Biochemist: Which surface of the target does this antibody Fv cover?

Structural biologist: A face of beta strands and adjoining loops on a RusA family crossover junction endodeoxyribonuclease from Actinomycetes. All structures and binding effects here are computed, not measured.

Biochemist: The target sequence is: MISFFVPGTPAGQGSKTFYGKGRMAESSKKLKPWRDEVTRVAKLHALDAPIDLPVRVYATFWIERPGRPKFADYPATPFDLDKLCRGVGDALQQSGLLKDDSRIVTWVAKKRWALDTPGASISIEPVTPAD

The starting design is: VH: QVQLQQSGPELVKPGVSVKISCKASGYNFTDFDMYWVKQRPGQGLEWIGWINPSNGKTKYNEKFKGKATLTADTSSSTASMQLSSLTSEDSAVYFCARYSLAPRDYWGQGTSVTVSS VL: DIVLTQSPASLAVSLGQRATISCRASESLPNPLLEYMNWYQQKPGQPPKLLIYRLDDLASGIPARFSGSGSRTDFTLTINPVEADDVATYYCQQYNNGKMTFGSGTKLEIK

Predicted structure:
Amino acid sequence: MISFFVPGTPAGQGSKTFYGKGRMAESSKKLKPWRDEVTRVAKLHALDAPIDLPVRVYATFWIERPGRPKFADYPATPFDLDKLCRGVGDALQQSGLLKDDSRIVTWVAKKRWALDTPGASISIEPVTPAD
Amino acid sequence: QVQLQQSGPELVKPGVSVKISCKASGYNFTDFDMYWVKQRPGQGLEWIGWINPSNGKTKYNEKFKGKATLTADTSSSTASMQLSSLTSEDSAVYFCARYSLAPRDYWGQGTSVTVSS
Amino acid sequence: DIVLTQSPASLAVSLGQRATISCRASESLPNPLLEYMNWYQQKPGQPPKLLIYRLDDLASGIPARFSGSGSRTDFTLTINPVEADDVATYYCQQYNNGKMTFGSGTKLEIK
């Protein structure tokens, strides 16, 4: 099992800043720095060979709490959790830690208000067929 | 189904050593760390250490360094703990458990060790 | 090293009431370490059984009347409502830097 924390501002593919005519740049500006940081930290944990077996990935995204949040207990605001997971999956593959993000057969993911440093807690472990 | 089957009860004299086994089945033995826990009668849980079966790497609670030795045999899917120089303080139930963040954990049934004078 | 101190050591609660069990860490736990806060139930003669993992997630087959919460140094297991089958000892547990720590334990009884 491999676990690490990536500090930063989590960002997801397909953020809601898109509009119809070529304005993907704002999403890319937020996503690329975040995904690059996830890739960099994941690479520090890479083994001699990429993990090439079915895995479960745990991801908790620690979102910076604004002074007056729309929802006090949970960051039920952008970015979408599934888009955050896709960004992590891409980064795990790009880092060489994981052979292919299709090896991820289960996601266990959540968003929480950060108590301290915003970022993501990421853990990867094999699945057991009897589970 | 995942199972951790521990060896039977031990009644031993002070000063000898005992070896407790934990046989794993139902999963790939080298995919998960195995850890060991001590529980004296009527007392809480104490972590002894863990072993990574894929490479034999271990980590011990400082309290159990020199007391416990953890090994793993991948050919038999068996983790073992040897307790040396037994005293009455070593009388306890000893558990093996598979370490995981999964929503389901797996523990052996426990092995009672009784050190009698 | 992190020490986990539970309170109370023993608790008697009427059926149908709320039970609250506290676990205090000797050091403040930052965000990443909250993922390694677990709760276990143990009945006499049995191995421990996972109730709550990753701070507040229910283990498989555990009813929703069990819940976990907390941050920094203060963590709580709540049982609401308490049922007869809940008579057991409860342990918090933390994993940090390759080391495991179990809490001191809390025995729950029905009064």
């Amino acid at each position: 099992m491999i676990s690490f924390f990536v500090p930063g501002t989590p960002a997801g593919q397909g953020s809601k800043t898109f509009y119809g005519k070529g304005r993907m740049a704002e999403s890319s500006k937020k996503l690329k720095p975040w995904r690059d940081e996830v890739t960099r930290v994941a690479k520090l944990h890479a083994l001699d060979a990429p993990i090439d077996l079915p895995v479960r990935v745990y991801a908790t995204f620690w979102i910076e709490r604004p002074g007056r949040p729309k929802f006090a207990d949970y960051p039920a605001t952008p970015f979408d959790l599934d888009k955050l997971c896709r960004g992590v999956g891409d980064a795990l593959q790009q880092s060489g830690l994981l052979k292919d993000d299709s090896r991820i057969v289960t996601w266990v993911a959540k968003k929480r208000w950060a108590l301290d440093t915003p970022g993501a807690s990421i853990s990867i472990e094999p699945v057991t067929p009897a589970d | 189904q995942v199972q951790l089957q521990q060896s039977g009860p031990e009644l031993v004299k002070p000063g000898v050593s005992v070896k407790i086994s934990c046989k794993a089945s139902g999963y790939n033995f080298t995919d998960f760390d195995m850890y060991w826990v001590k529980q004296r009668p009527g007392q809480g849980l104490e972590w002894i250490g863990w072993i990574n079966p894929s490479n034999g790497k271990t980590k011990y609670n400082e309290k159990f360094k020199g007391k416990a030795t953890l090994t793993a045999d991948t050919s038999s899917s068996t983790a073992s703990m040897q307790l040396s120089s037994l005293t009455s303080e070593d009388s306890a139930v000893y558990f093996c458990a598979r370490y995981s963040l999964a929503p389901r954990d797996y523990w052996g049934q426990g092995t009672s060790v009784t050190v009698s004078s | 090293d992190i020490v986990l101190t539970q309170s109370p050591a023993s608790l008697a609660v009427s059926l149908g009431q709320r039970a609250t069990i506290s676990c205090r860490a000797s050091e403040s736990l930052p965000n990443p370490l909250l993922e390694y806060m677990n709760w276990y139930q143990q009945k006499p003669g049995q191995p421990p059984k996972l109730l709550i993992y990753r701070l507040d997630d229910l283990a498989s087959g555990i009813p929703a009347r069990f819940s976990g919460s907390g941050s920094r140094t203060d963590f709580t297991l709540t049982i609401n409502p308490v049922e007869a089958d809940d008579v057991a000892t409860y342990y918090c547990q933390q994993y940090n830097n390759g080391k495991m720590t179990f809490g001191s334990g809390t025995k729950l009884e029905i009064k």

HC and LC mark the antibody's heavy and light chains, each numbered sequentially; unmarked residues are the target's. What does LC N31->Q do?

Structural biologist: The asparagine rests against W62 and hydrogen-bonds to the L115 and T117 backbone. The mutation is predicted to strengthen binding, giving a new working design. Glutamine keeps those contacts and adds packing and hydrogen bonds with D116, probably through its longer reach.

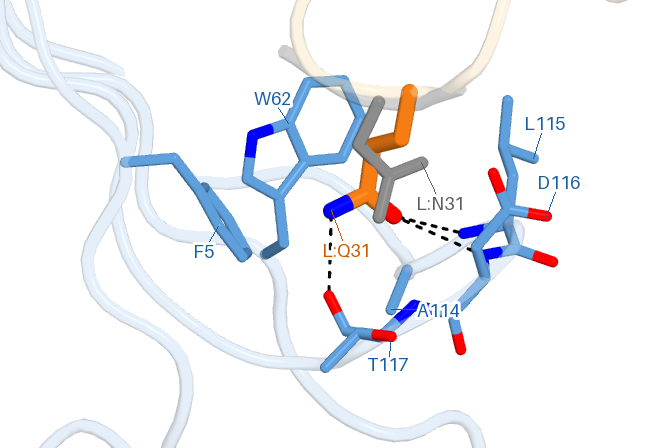
LC N31->Q near W62, L115, D116 and T117, with the old side chain gray, the new orange and target residues blue. In every panel, a dashed line is a polar contact in that particular model; only those that persist from model to model count as bonds in the text.

Biochemist: What about HC Y27->S + HC S100->K + LC E35->Q?

Structural biologist: The tyrosine lies against T128, the serine hydrogen-bonds to E125, and the glutamate to T60. This design ranks far worse. Its placement on the target is too uncertain to describe new contacts or blame one mutation.

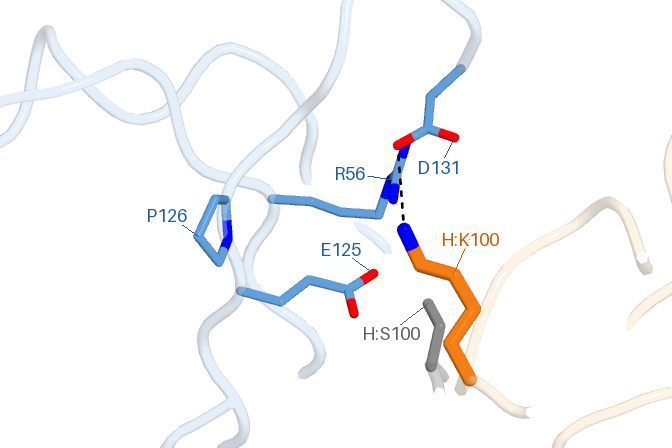
HC S100->K with R56, E125 and D131.

Biochemist: And HC D33->Y + HC D105->T + LC Q31->N + LC Y36->L?

Structural biologist: Neither aspartate has a stable partner, LC Q31 holds the D116 loop, and LC Y36 hydrogen-bonds to S3. The result is a predicted loss. Asparagine still hydrogen-bonds to D116 but stops packing there, and LC R72 loses its salt bridge to D116. Leucine only grazes S3 and S123, HC Y33 brushes M1, and HC T105 stays unengaged. A looser hold on the loop may contribute.

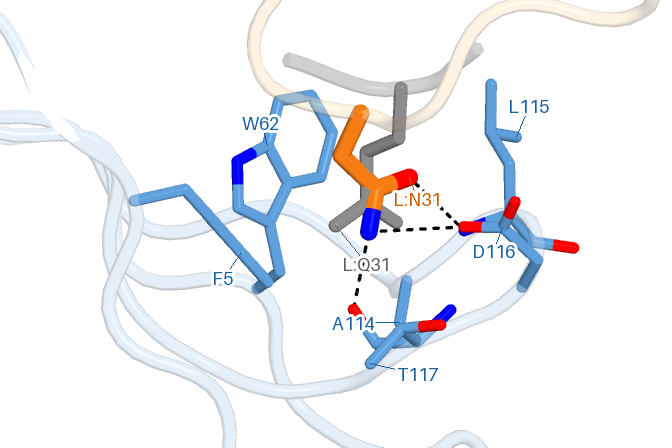
LC Q31->N beside W62, D116 and T117.

Biochemist: How does HC P103->E fare?

Structural biologist: Proline just brushes Y58. Predicted binding is essentially unchanged, so the working design stays. Glutamate finds no lasting partner, suggesting this position contributes little in this pose.

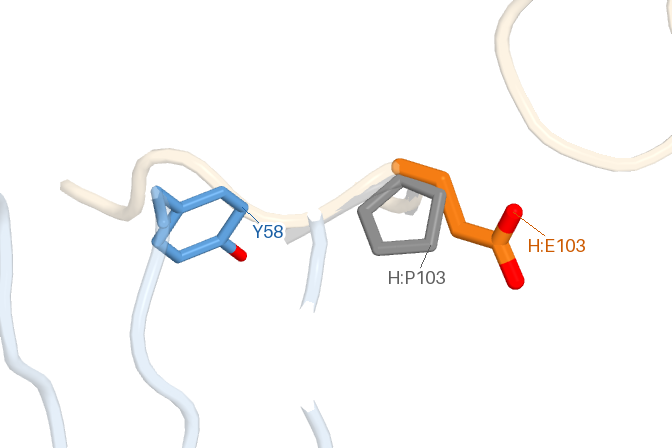
HC P103->E near Y58.

Biochemist: Then HC S100->T + HC P103->E + LC Y36->F?

Structural biologist: Serine and tyrosine hydrogen-bond to E125 and S3 respectively, while proline skims Y58. The design ranks about level and is not kept. Both bonds go and glutamate remains unpaired, but phenylalanine packs against S3 and LC Y95 against M1, perhaps compensating.

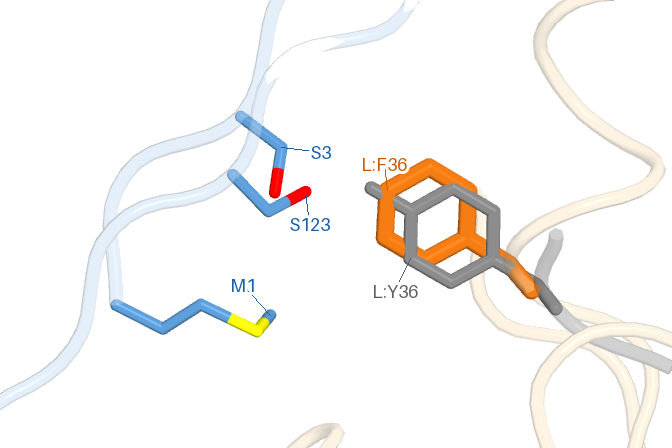
LC Y36->F with M1, S3 and S123.

Biochemist: What happens with HC G26->S + HC D31->Y + HC L101->Y + LC D56->L?

Structural biologist: HC G26 grazes T128, and HC D31 rests on P126. HC L101 sits against M1 and Y58, its backbone hydrogen-bonding to Y58 and E125. LC D56 forms salt bridges with K110 and R112. The predicted loss is large. Serine brushes A130 and both tyrosines add packing, but the backbone bond to Y58 disappears, and LC L56 merely leans on R112. Extra bulk apparently cannot replace those polar contacts.

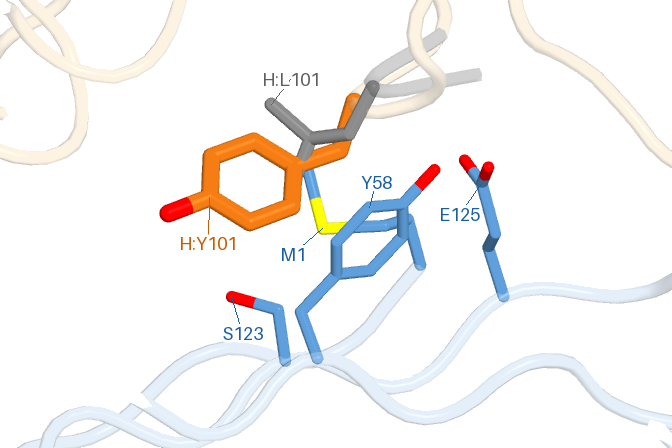
HC L101->Y among M1, Y58, S123 and E125.

Biochemist: And HC P103->E + LC P30->S + LC Y36->F?

Structural biologist: The prolines lightly touch Y58 and D116 respectively, and tyrosine hydrogen-bonds to S3. This ranks better, and all three mutations carry forward. Glutamate has no stable partner, serine grazes D116, and phenylalanine skims M1, S3 and S123, so contacts do not explain the gain. The earlier level-ranking triple had HC S100->T in place of LC P30->S; either difference could matter.

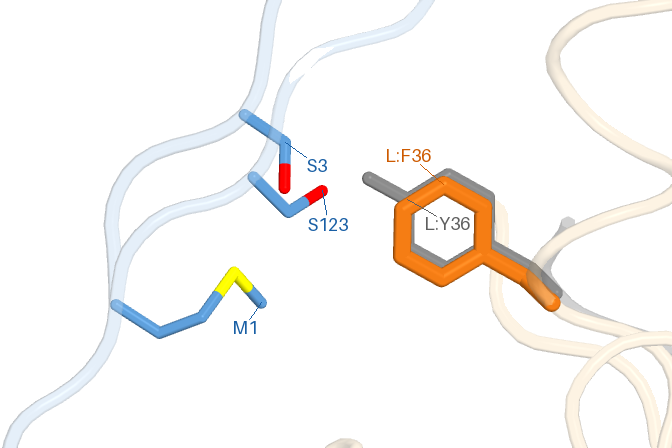
LC Y36->F beside M1, S3 and S123.

Biochemist: How about HC Y27->T + HC D31->Y + HC L101->G?

Structural biologist: HC Y27 now only brushes T128, HC D31 meets P126, and HC L101 engages M1, Y58 and E125. These mutations are predicted to weaken binding greatly. Threonine still brushes T128 and the new tyrosine adds L53, but glycine retains only a faint touch on M1. Neighboring HC A102 also loses its backbone bond to E125. Glycine plausibly both removes packing and loosens the loop.

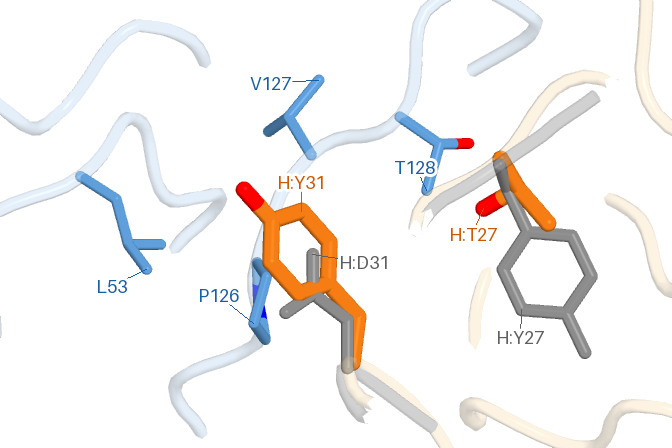
HC D31->Y + HC Y27->T near L53, P126 and T128.

Biochemist: What does LC R54->Q do?

Structural biologist: Arginine lies against Y58 and hydrogen-bonds to T60, close to the similarly charged K110. The design ranks far worse. Glutamine keeps the Y58 contact but loses the T60 bond, which seems to matter more than relieving any repulsion.

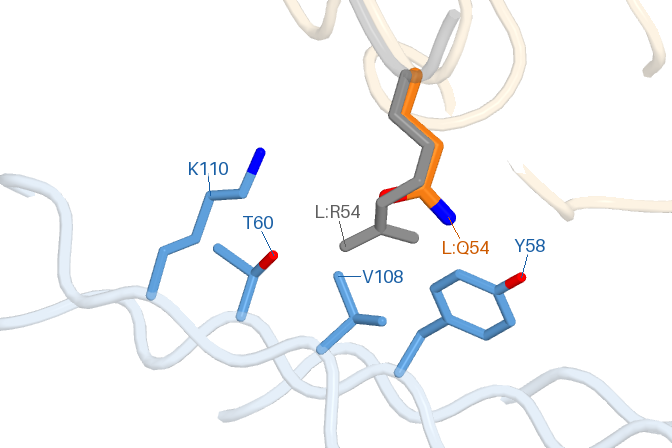
LC R54->Q with Y58, T60 and K110.

Biochemist: And LC N96->L?

Structural biologist: Asparagine makes no consistent target contact. Replacing it brings a predicted loss. Leucine makes none either, so the interface offers no explanation.

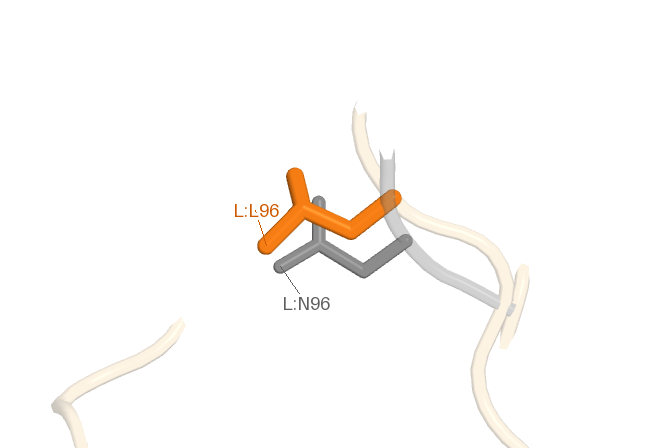
LC N96->L, with no target residue close enough to draw.

Biochemist: What of HC T30->K + HC A102->K + LC N96->L?

Structural biologist: Only the alanine engages the target, through backbone hydrogen bonds to Y58 and E125. Binding is predicted to weaken sharply. HC K102 merely grazes those residues, and the other two remain unengaged. A long side chain may displace that backbone, though LC N96->L is already unfavorable alone.

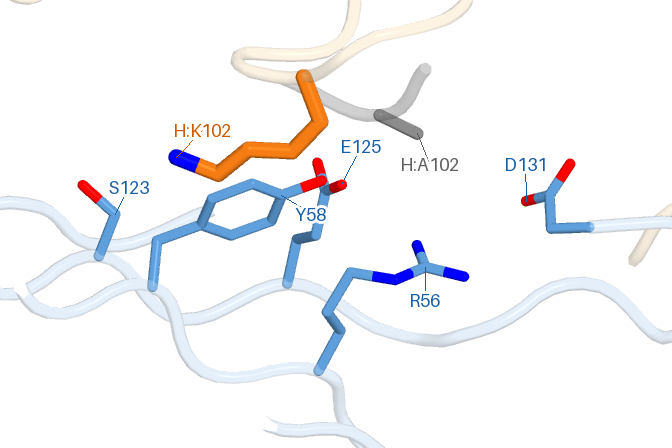
HC A102->K near R56, Y58 and E125.

Biochemist: How does HC R98->P + HC S100->D + LC S30->K compare?

Structural biologist: HC R98 hydrogen-bonds to T128, HC S100 to E125, and LC S30 skims D116. It is a large predicted loss. Proline loses the contact, aspartate puts negative charge beside E125, and lysine only skims D116. Repulsion and a proline-distorted loop are both plausible causes.

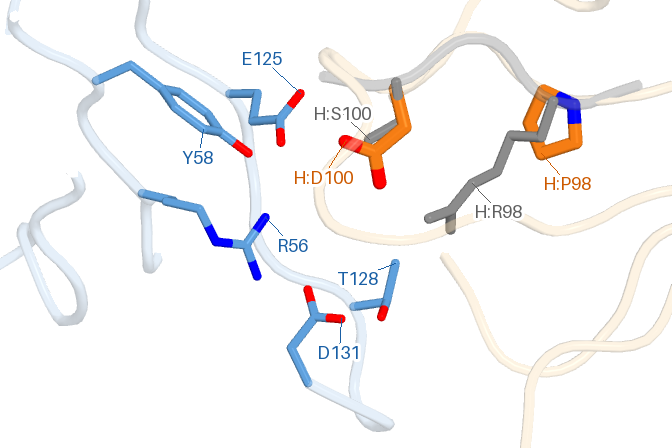
HC S100->D + HC R98->P with E125, T128 and D131.

Biochemist: And HC D31->N + LC L29->D + LC L34->E + LC N96->L?

Structural biologist: HC D31 rests on P126, LC L34 brushes W62 and L115, and the others lack stable partners. This is a predicted gain and becomes the working design. The pose shifts: HC N31 packs against L53, LC E34 against W62 and LC L96 against F4, while LC D29 stays unengaged. HC E103 now forms a salt bridge with R56, although LC Q31 lets go of W62 and L115. The shift may explain why LC L96 now fits, but no single mutation can take the credit.

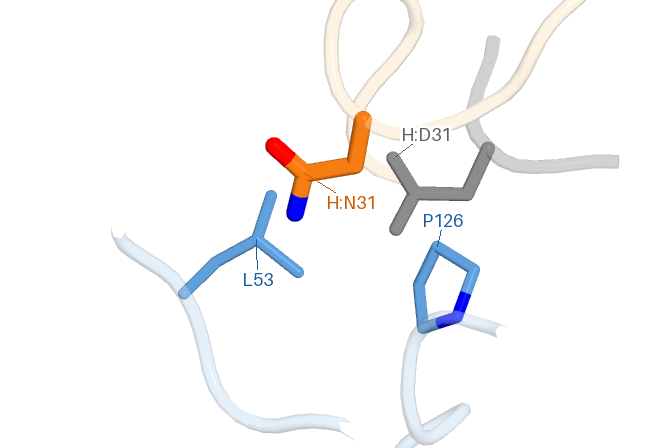
HC D31->N beside L53 and P126.

Biochemist: What about HC F32->R + HC N52->D + HC E103->R + LC S30->T?

Structural biologist: Phenylalanine covers P126 and T128, asparagine grazes L47, glutamate pairs with R56, and serine hydrogen-bonds to T117. The design ranks far worse. HC R32 engages P126 and D131, and HC D52 still grazes L47, but HC R103 and LC T30 have no steady partners. Losing the R56 and T117 links probably outweighs the additions.

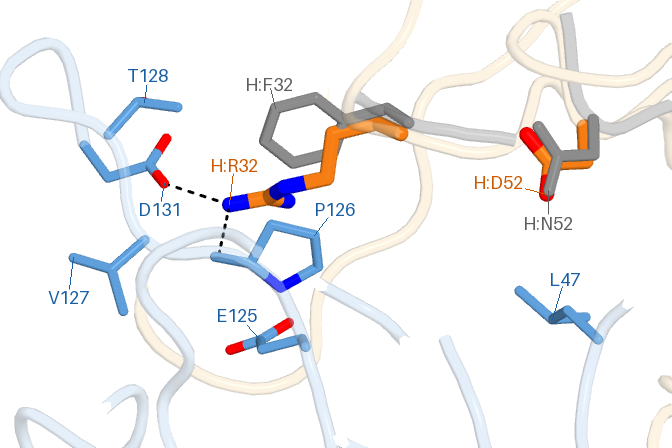
HC F32->R + HC N52->D with L47, P126 and D131.

Biochemist: Which design is best overall?

Structural biologist: The one carrying HC D31->N + HC P103->E + LC L29->D + LC P30->S + LC N31->Q + LC L34->E + LC Y36->F + LC N96->L. It ranks far better than the start, with a confidently predicted interface.

Its sequence is: VH: QVQLQQSGPELVKPGVSVKISCKASGYNFTNFDMYWVKQRPGQGLEWIGWINPSNGKTKYNEKFKGKATLTADTSSSTASMQLSSLTSEDSAVYFCARYSLAERDYWGQGTSVTVSS VL: DIVLTQSPASLAVSLGQRATISCRASESDSQPLEEFMNWYQQKPGQPPKLLIYRLDDLASGIPARFSGSGSRTDFTLTINPVEADDVATYYCQQYLNGKMTFGSGTKLEIK

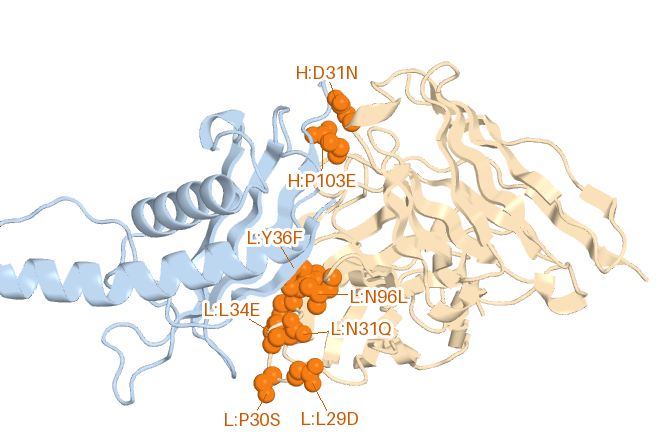
The final complex, with the target pale blue, the binder pale orange and side chains differing from the start as orange spheres.

Biochemist: So what does this target want from a binder?

Structural biologist: The predictions favor leucine at HC 101 against M1 and Y58, a small residue at HC 102 whose backbone reaches Y58 and E125, and arginine at LC 54 bonding to T60. Glutamine is favored over asparagine at LC 31, though it ends up against F5. Single mutations support the LC 31 and LC 54 choices; the rest is inferred from combinations.

In the final pose, the predictions also favor an acid at HC 103 facing R56, serine at LC 30 by T117, and hydrophobic side chains at HC 32 over P126 and at LC 36 and LC 96 around F4. They argue against glycine or tyrosine at HC 101, lysine at HC 102, and either charge at HC 100 beside E125.